Student: A tyrosine in a target loop sits against two helices of this 90-residue minibinder. The target is a DUF2019 domain-containing protein from Aurantimonas.

Target sequence: MTKKDYRSCSVGQLIQAFLDVSLSQSHAVDEDDHGRYNRLVDDYLALVDELRLRKGDQRRVLRTLFDHIKPQVRLNAAIATLAVLPDEARETLRLIHARREYPQAADAIGLLNALERGTYIPE

Starting binder: SEMIEELKKELDKQAPKIQEAIKKSKDKKLVERYKKLKGIDPKTLDEVEKVAELINEIYSEASGQLGIPLNFSPLSKLKKLIKKYLKIGN

Backbone model:
Amino acid sequence: MTKKDYRSCSVGQLIQAFLDVSLSQSHAVDEDDHGRYNRLVDDYLALVDELRLRKGDQRRVLRTLFDHIKPQVRLNAAIATLAVLPDEARETLRLIHARREYPQAADAIGLLNALERGTYIPE
Amino acid sequence: SEMIEELKKELDKQAPKIQEAIKKSKDKKLVERYKKLKGIDPKTLDEVEKVAELINEIYSEASGQLGIPLNFSPLSKLKKLIKKYLKIGN
């Protein structure tokens, strides 16, 4: 899988690409397409890293996705913002689980448990 | 019920992948947590939900993800079946 270079994108373009990746992962989950889902992880990580490196840490802008209709979009945005918006991101994860939005609900509660145990420390 | 048996069959189908990840991790705490969960015979949808959530968490930790759900879970189909039956059971 070729790593994409997002350095030339505006913040708005980064947010749209983040949404597109997340929607593609949602579709891959629906179709049990392991390969497509996993190939998109690299794009996800590159987008989050580029937002982090932008002036003022632009990961915070992903909060605009916390109310998206697709739980995969909300899960991805919450993961990406745990370091900069810890309370809002944790609440987003809690709601995915409380609403029983499977399959993502299992991932949401697992991440909350990892945060509580200290096995994952957001950066 | 046929619902619970279908869910248990899917969980059993994925058990080898879960066990392999736990073995590769060489983490004795994960082995013990998984053994406790394997001893549970879930009888209700709520019980299957909780077992699936805990096994998914163990898999994420065993796979070097530290609990971060970045990669596709081998339990994805089980989780989708749970969603299907939550709608019917409502």

Tutor: That is the target's Tyr102, met by binder helices 3 and 4, while the loop joining them reaches toward target Tyr37. All structures and changes in binding here are predictions, not measurements. Each candidate is made from, and compared with, the best design so far, called the reference.

Student: What does N71G do in the binder's loop?

Tutor: Predicted affinity decreases sharply. Asn71 only grazes target Tyr37, Asn38 and Val41, yet with glycine the binder has no reliable placement. Such light contacts don't explain the loss.

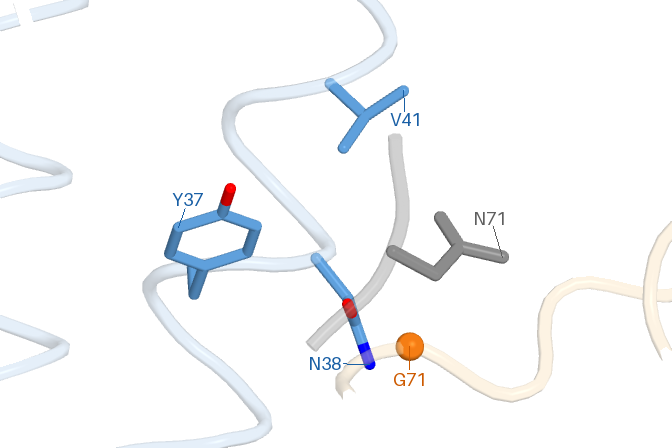
N71G overlaid on the earlier pose, with the old side chain gray, the new residue orange, and target Tyr37, Asn38 and Val41 blue. Only one of the repeated predictions is pictured each time, with dashes for its possible hydrogen bonds; the text goes by what most predictions agree on, which may be fewer bonds.

Student: And E57Y, in helix 3?

Tutor: It is expected to reduce affinity greatly. Glu57 rests against target Gly110 and Asn113, hydrogen-bonds to Asn113 and forms a salt bridge with Arg117. Tyrosine gives no dependable pose, perhaps because it adds bulk and removes the charge.

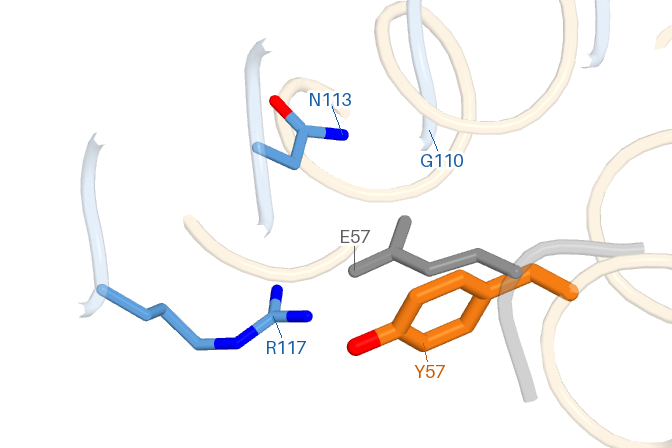
E57Y overlaid on the earlier pose, with target Gly110, Asn113 and Arg117.

Student: What about the loop replacement F72V?

Tutor: Predicted affinity decreases steeply. Phe72 lies against target Val29, Asp32, His34 and Tyr37, and makes a backbone hydrogen bond with Asn38. With valine the complex is uncertain; a short, branched side chain probably cannot cover that surface.

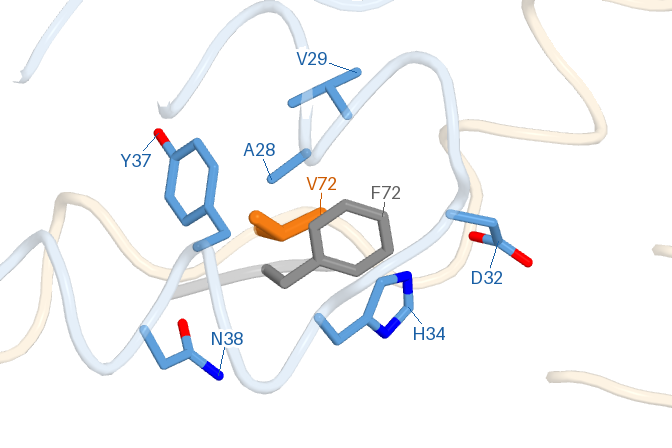
F72V with target Ala28, Val29, Asp32, His34, Tyr37 and Asn38.

Student: And F72G?

Tutor: Again, a large decrease in predicted affinity. Glycine removes the ring that meets target His34 and Tyr37 and may loosen the loop. No convincing pose emerges.

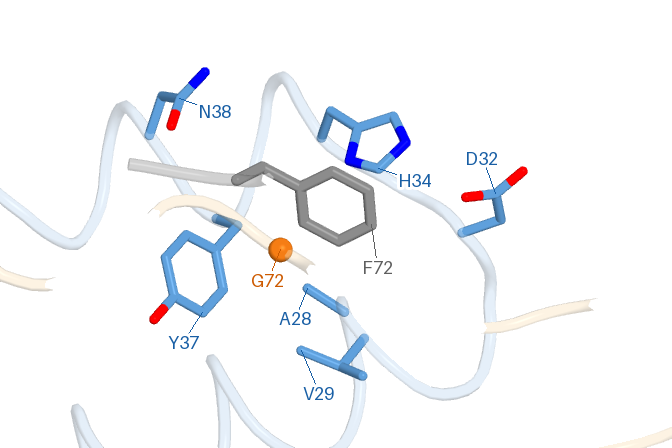
F72G with target Ala28, Val29, Asp32, His34, Tyr37 and Asn38.

Student: Suppose I68L and F72Y in the loop accompany L86R in helix 4.

Tutor: Together they are expected to reduce affinity greatly, leaving the placement unresolved. In the reference, Ile68 touches target Tyr120, and Leu86 meets target Arg100 and Tyr102. The new arginine might repel Arg100, but its effect cannot be separated from the loop changes.

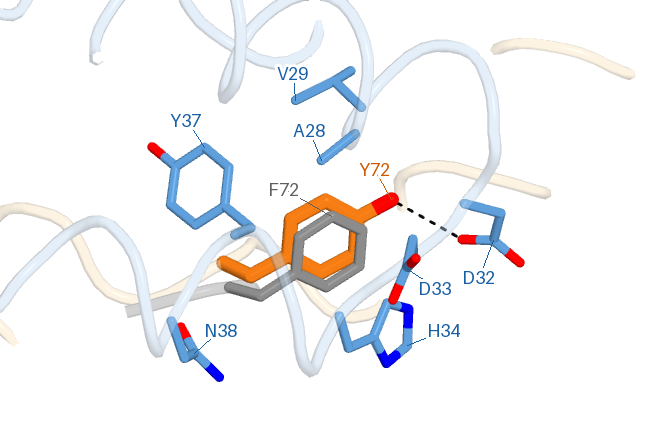
F72Y with target Ala28, Val29, Asp32, Asp33, His34, Tyr37 and Asn38.

Student: How does P69V fare in the loop?

Tutor: Predicted affinity increases, and this candidate becomes the reference. Pro69 contacts target Ile79 and Leu111, whereas valine meets Tyr37 and Tyr44. Nonpolar contact with those rings may outweigh binder Ile68 leaving target Tyr120 and binder Phe72 leaving target Val29.

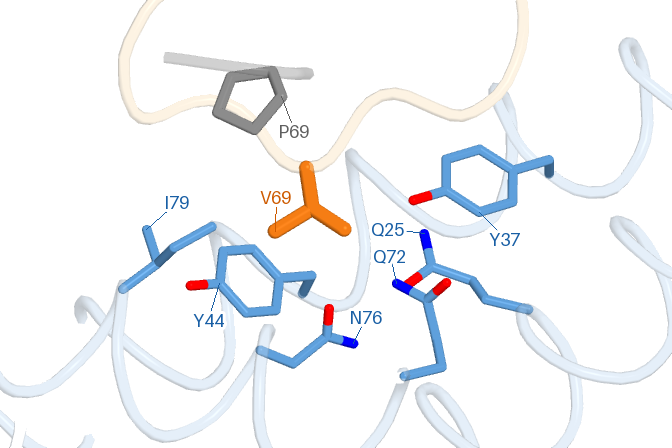
P69V, old binder overlaid on the new pose, with target Gln25, Tyr37, Tyr44, Gln72, Asn76 and Ile79.

Student: What follows from E49D, in helix 3?

Tutor: A large decrease in predicted affinity. Glu49 forms a salt bridge with target Arg100 and both touches and hydrogen-bonds to Tyr102. Aspartate, one carbon shorter, holds no lasting contact, suggesting that reach matters. The binder also shifts, losing links that include its Asp46 salt bridge to target Arg100.

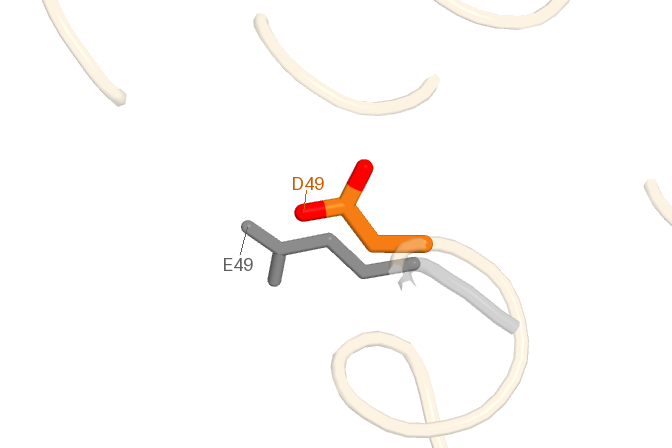
E49D, old binder overlaid on the new pose, with no target residue close enough to draw.

Student: And E61D in helix 3, with L66D and G67A in the loop?

Tutor: Predicted affinity decreases sharply, with no trustworthy pose. In the reference, Glu61 pairs with target Arg117, Leu66 covers target Ala114 and Tyr120, and Gly67 just brushes the surface. Putting charge on the leucine's largely nonpolar patch could be costly, though the replacements aren't separated here.

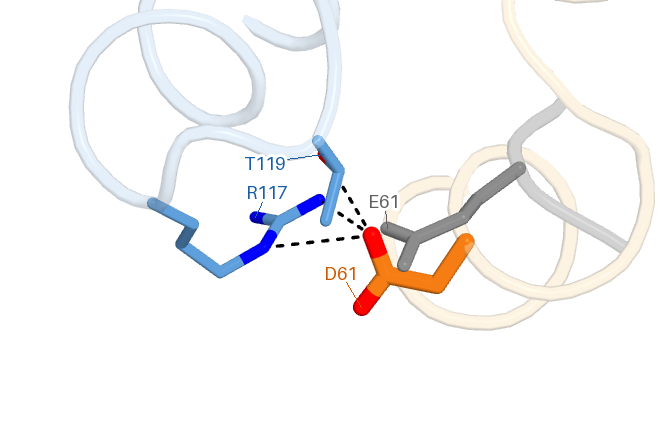
E61D with target Arg117 and Thr119.

Student: What about G67R and N71L, plus K80Y in helix 4?

Tutor: That combination is expected to reduce affinity greatly. Lys80 hydrogen-bonds to the backbone of target Val29 and forms a salt bridge with Asp32. Losing its charge or crowding the loop might explain why this candidate cannot be placed reliably.

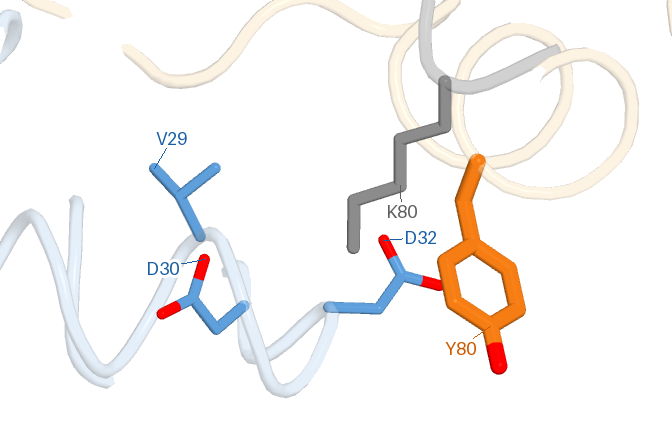
K80Y with target Val29, Asp30 and Asp32.

Student: How about E57W, V69H and F72L?

Tutor: Predicted affinity decreases steeply, and the pose is uncertain. The binder gives up an acid facing target Arg117, a valine against Tyr37 and Tyr44, and a ring against His34. Any of these could contribute.

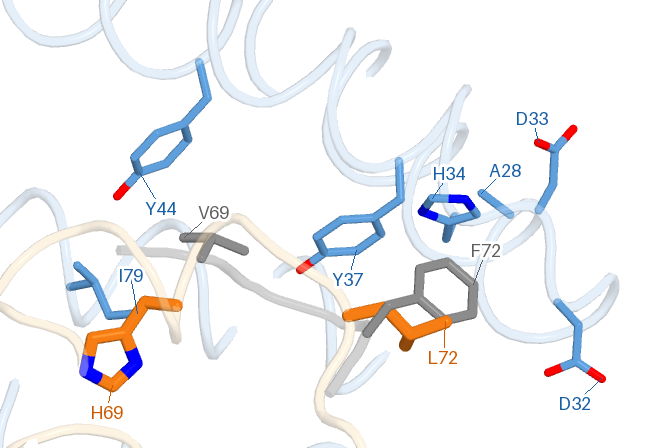
V69H and F72L overlaid on the earlier pose, with target Ala28, Asp32, Asp33, His34, Tyr37, Tyr44 and Ile79.

Student: And E61N and F72N, with I82W in helix 4?

Tutor: A large reduction in affinity is expected. The asparagines remove the charge facing target Arg117 and the ring beside His34, while tryptophan enlarges a side chain touching Tyr102. Without a credible pose, the cause stays open.

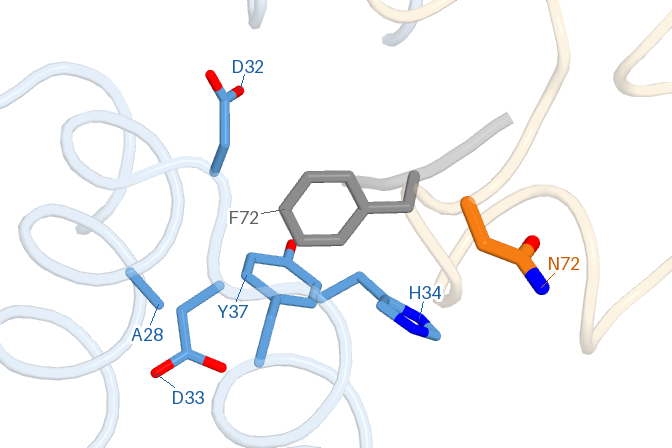
F72N overlaid on the earlier pose, with target Ala28, Asp32, Asp33, His34 and Tyr37.

Student: What do L66N, G67S and N71G do together?

Tutor: Predicted affinity decreases greatly. None of the new residues keeps a stable contact, so the leucine's hold on target Ala114 and Tyr120 disappears. Binder Gln65 and Val69 now reach Tyr120, apparently without compensating.

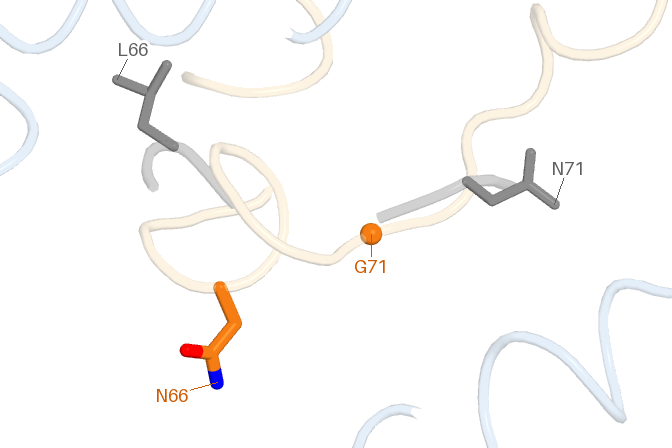
L66N and N71G, old binder overlaid on the new pose, with no target residue close enough to draw.

Student: What of E53I and E61D in helix 3, with K83L in helix 4?

Tutor: They are expected to reduce affinity sharply, and no clear pose results. Glu53 hydrogen-bonds to target His97 and Tyr102, which isoleucine's side chain cannot do, and binder Lys83 also leans on Tyr102. No single replacement can be blamed.

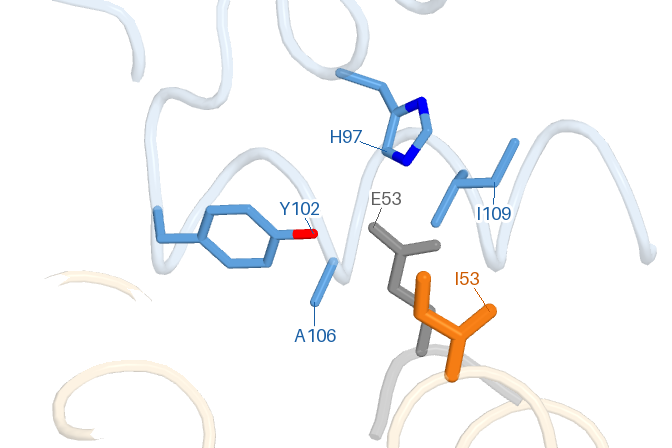
E53I with target His97, Tyr102, Ala106 and Ile109.

Student: And E61D alone?

Tutor: Predicted affinity decreases greatly. Aspartate keeps the salt bridge to target Arg117 and adds a hydrogen bond to Thr119. Binder Leu66 loses target Ala114, but other loop contacts appear, so the contacts don't readily explain the drop.

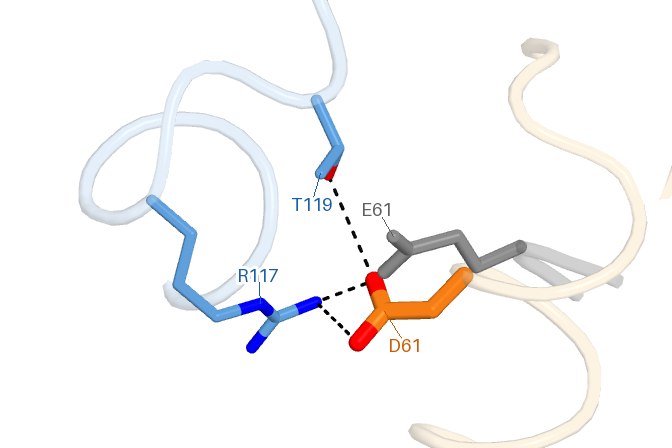
E61D with target Arg117 and Thr119.

Student: What happens with S60K in helix 3, alongside V69P and N71G?

Tutor: This candidate is expected to enhance affinity and becomes the reference. Ser60 has no persistent contact, whereas lysine forms a salt bridge with target Asp107. The restored Pro69 meets target Gln25, Tyr44 and Asn76, and both it and Gly71 make backbone hydrogen bonds with target Tyr37. Binder Ile68 gains target Val41, and binder Leu70 gains target Val29 and Pro103.

Only Lys60 distinguishes this sequence from the unfavorable N71G candidate, so the lysine appears to help, at least alongside Gly71.

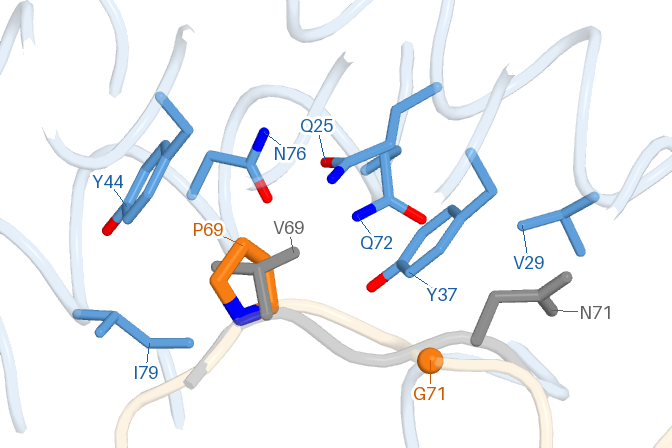
V69P and N71G with target Gln25, Val29, Tyr37, Tyr44, Gln72, Asn76 and Ile79.

Student: How does P69F compare?

Tutor: Predicted affinity decreases sharply. Phenylalanine touches target Tyr37 and Leu75 but lacks proline's contacts with Gln25, Tyr44 and Asn76 and its backbone hydrogen bond. The larger ring may not fit this loop arrangement.

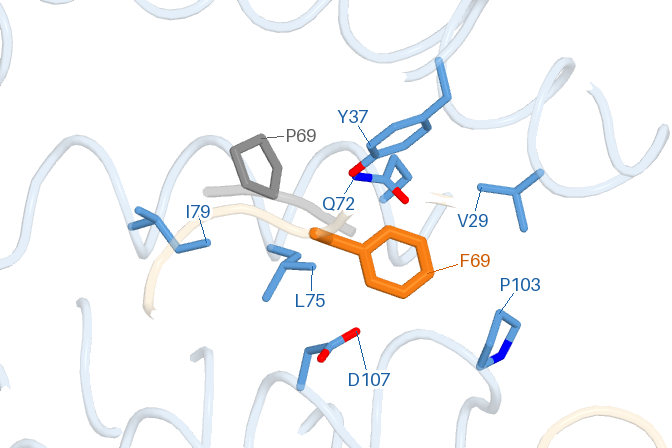
P69F with target Val29, Tyr37, Gln72, Leu75, Ile79, Pro103 and Asp107.

Student: And P69W?

Tutor: It too is expected to reduce affinity greatly. Tryptophan leaves proline's site for target Gly110, Leu111 and Ala114. The pose moves, separating binder Leu66 from target Ala114 and binder Leu70 from target Val29, which again suggests excess bulk.

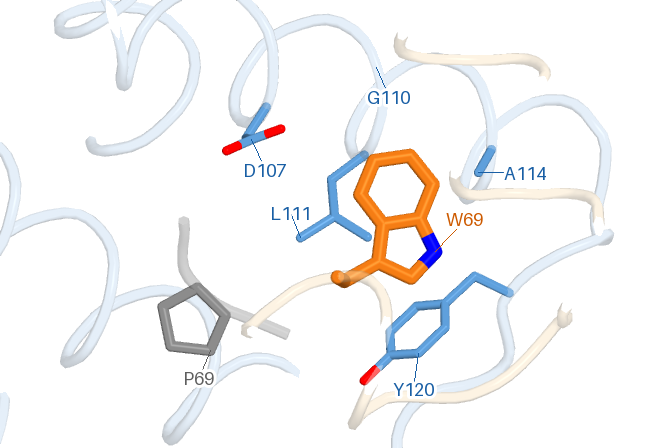
P69W, old binder overlaid on the new pose, with target Asp107, Gly110, Leu111, Ala114 and Tyr120.

Student: Which design is best overall?

Tutor: The candidate from S60K, V69P and N71G, whose net changes from the start are S60K and N71G. Its predicted affinity is far higher than the start's, and its interface is modelled with confidence.

Final binder: SEMIEELKKELDKQAPKIQEAIKKSKDKKLVERYKKLKGIDPKTLDEVEKVAELINEIYKEASGQLGIPLGFSPLSKLKKLIKKYLKIGN

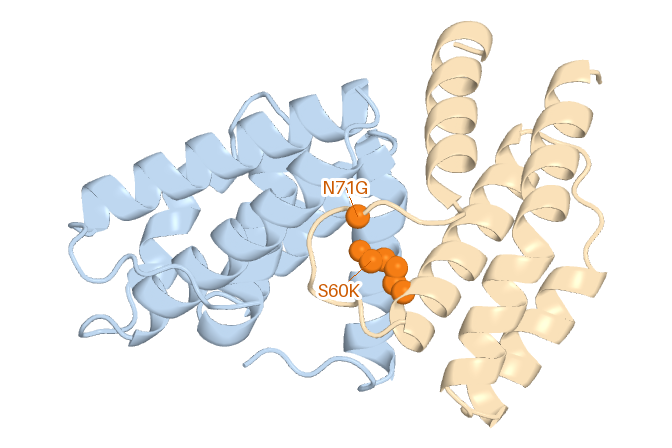
The final complex, target pale blue and binder pale orange, with S60K and N71G as orange spheres.

Student: So what does this target want from a binder?

Tutor: The predictions favor complementary charges along helix 3: Asp46 and Glu49 for target Arg100, Glu57 and Glu61 for target Arg117, and Lys60, joined by Lys79 from helix 4, for target Asp107. Around target Tyr102, they favor hydrogen bonds from binder Glu49 and Glu53 and packing from Ile82, Lys83 and Leu86, though most of these are not varied singly.

In the binder's loop, they favor nonpolar Leu66, Ile68 and Leu70, a compact proline or valine at 69 depending on context, and phenylalanine at 72. They disfavor shortening Glu49 or Glu61, placing large aromatics at 57 or 69, and introducing Gly71 without Lys60.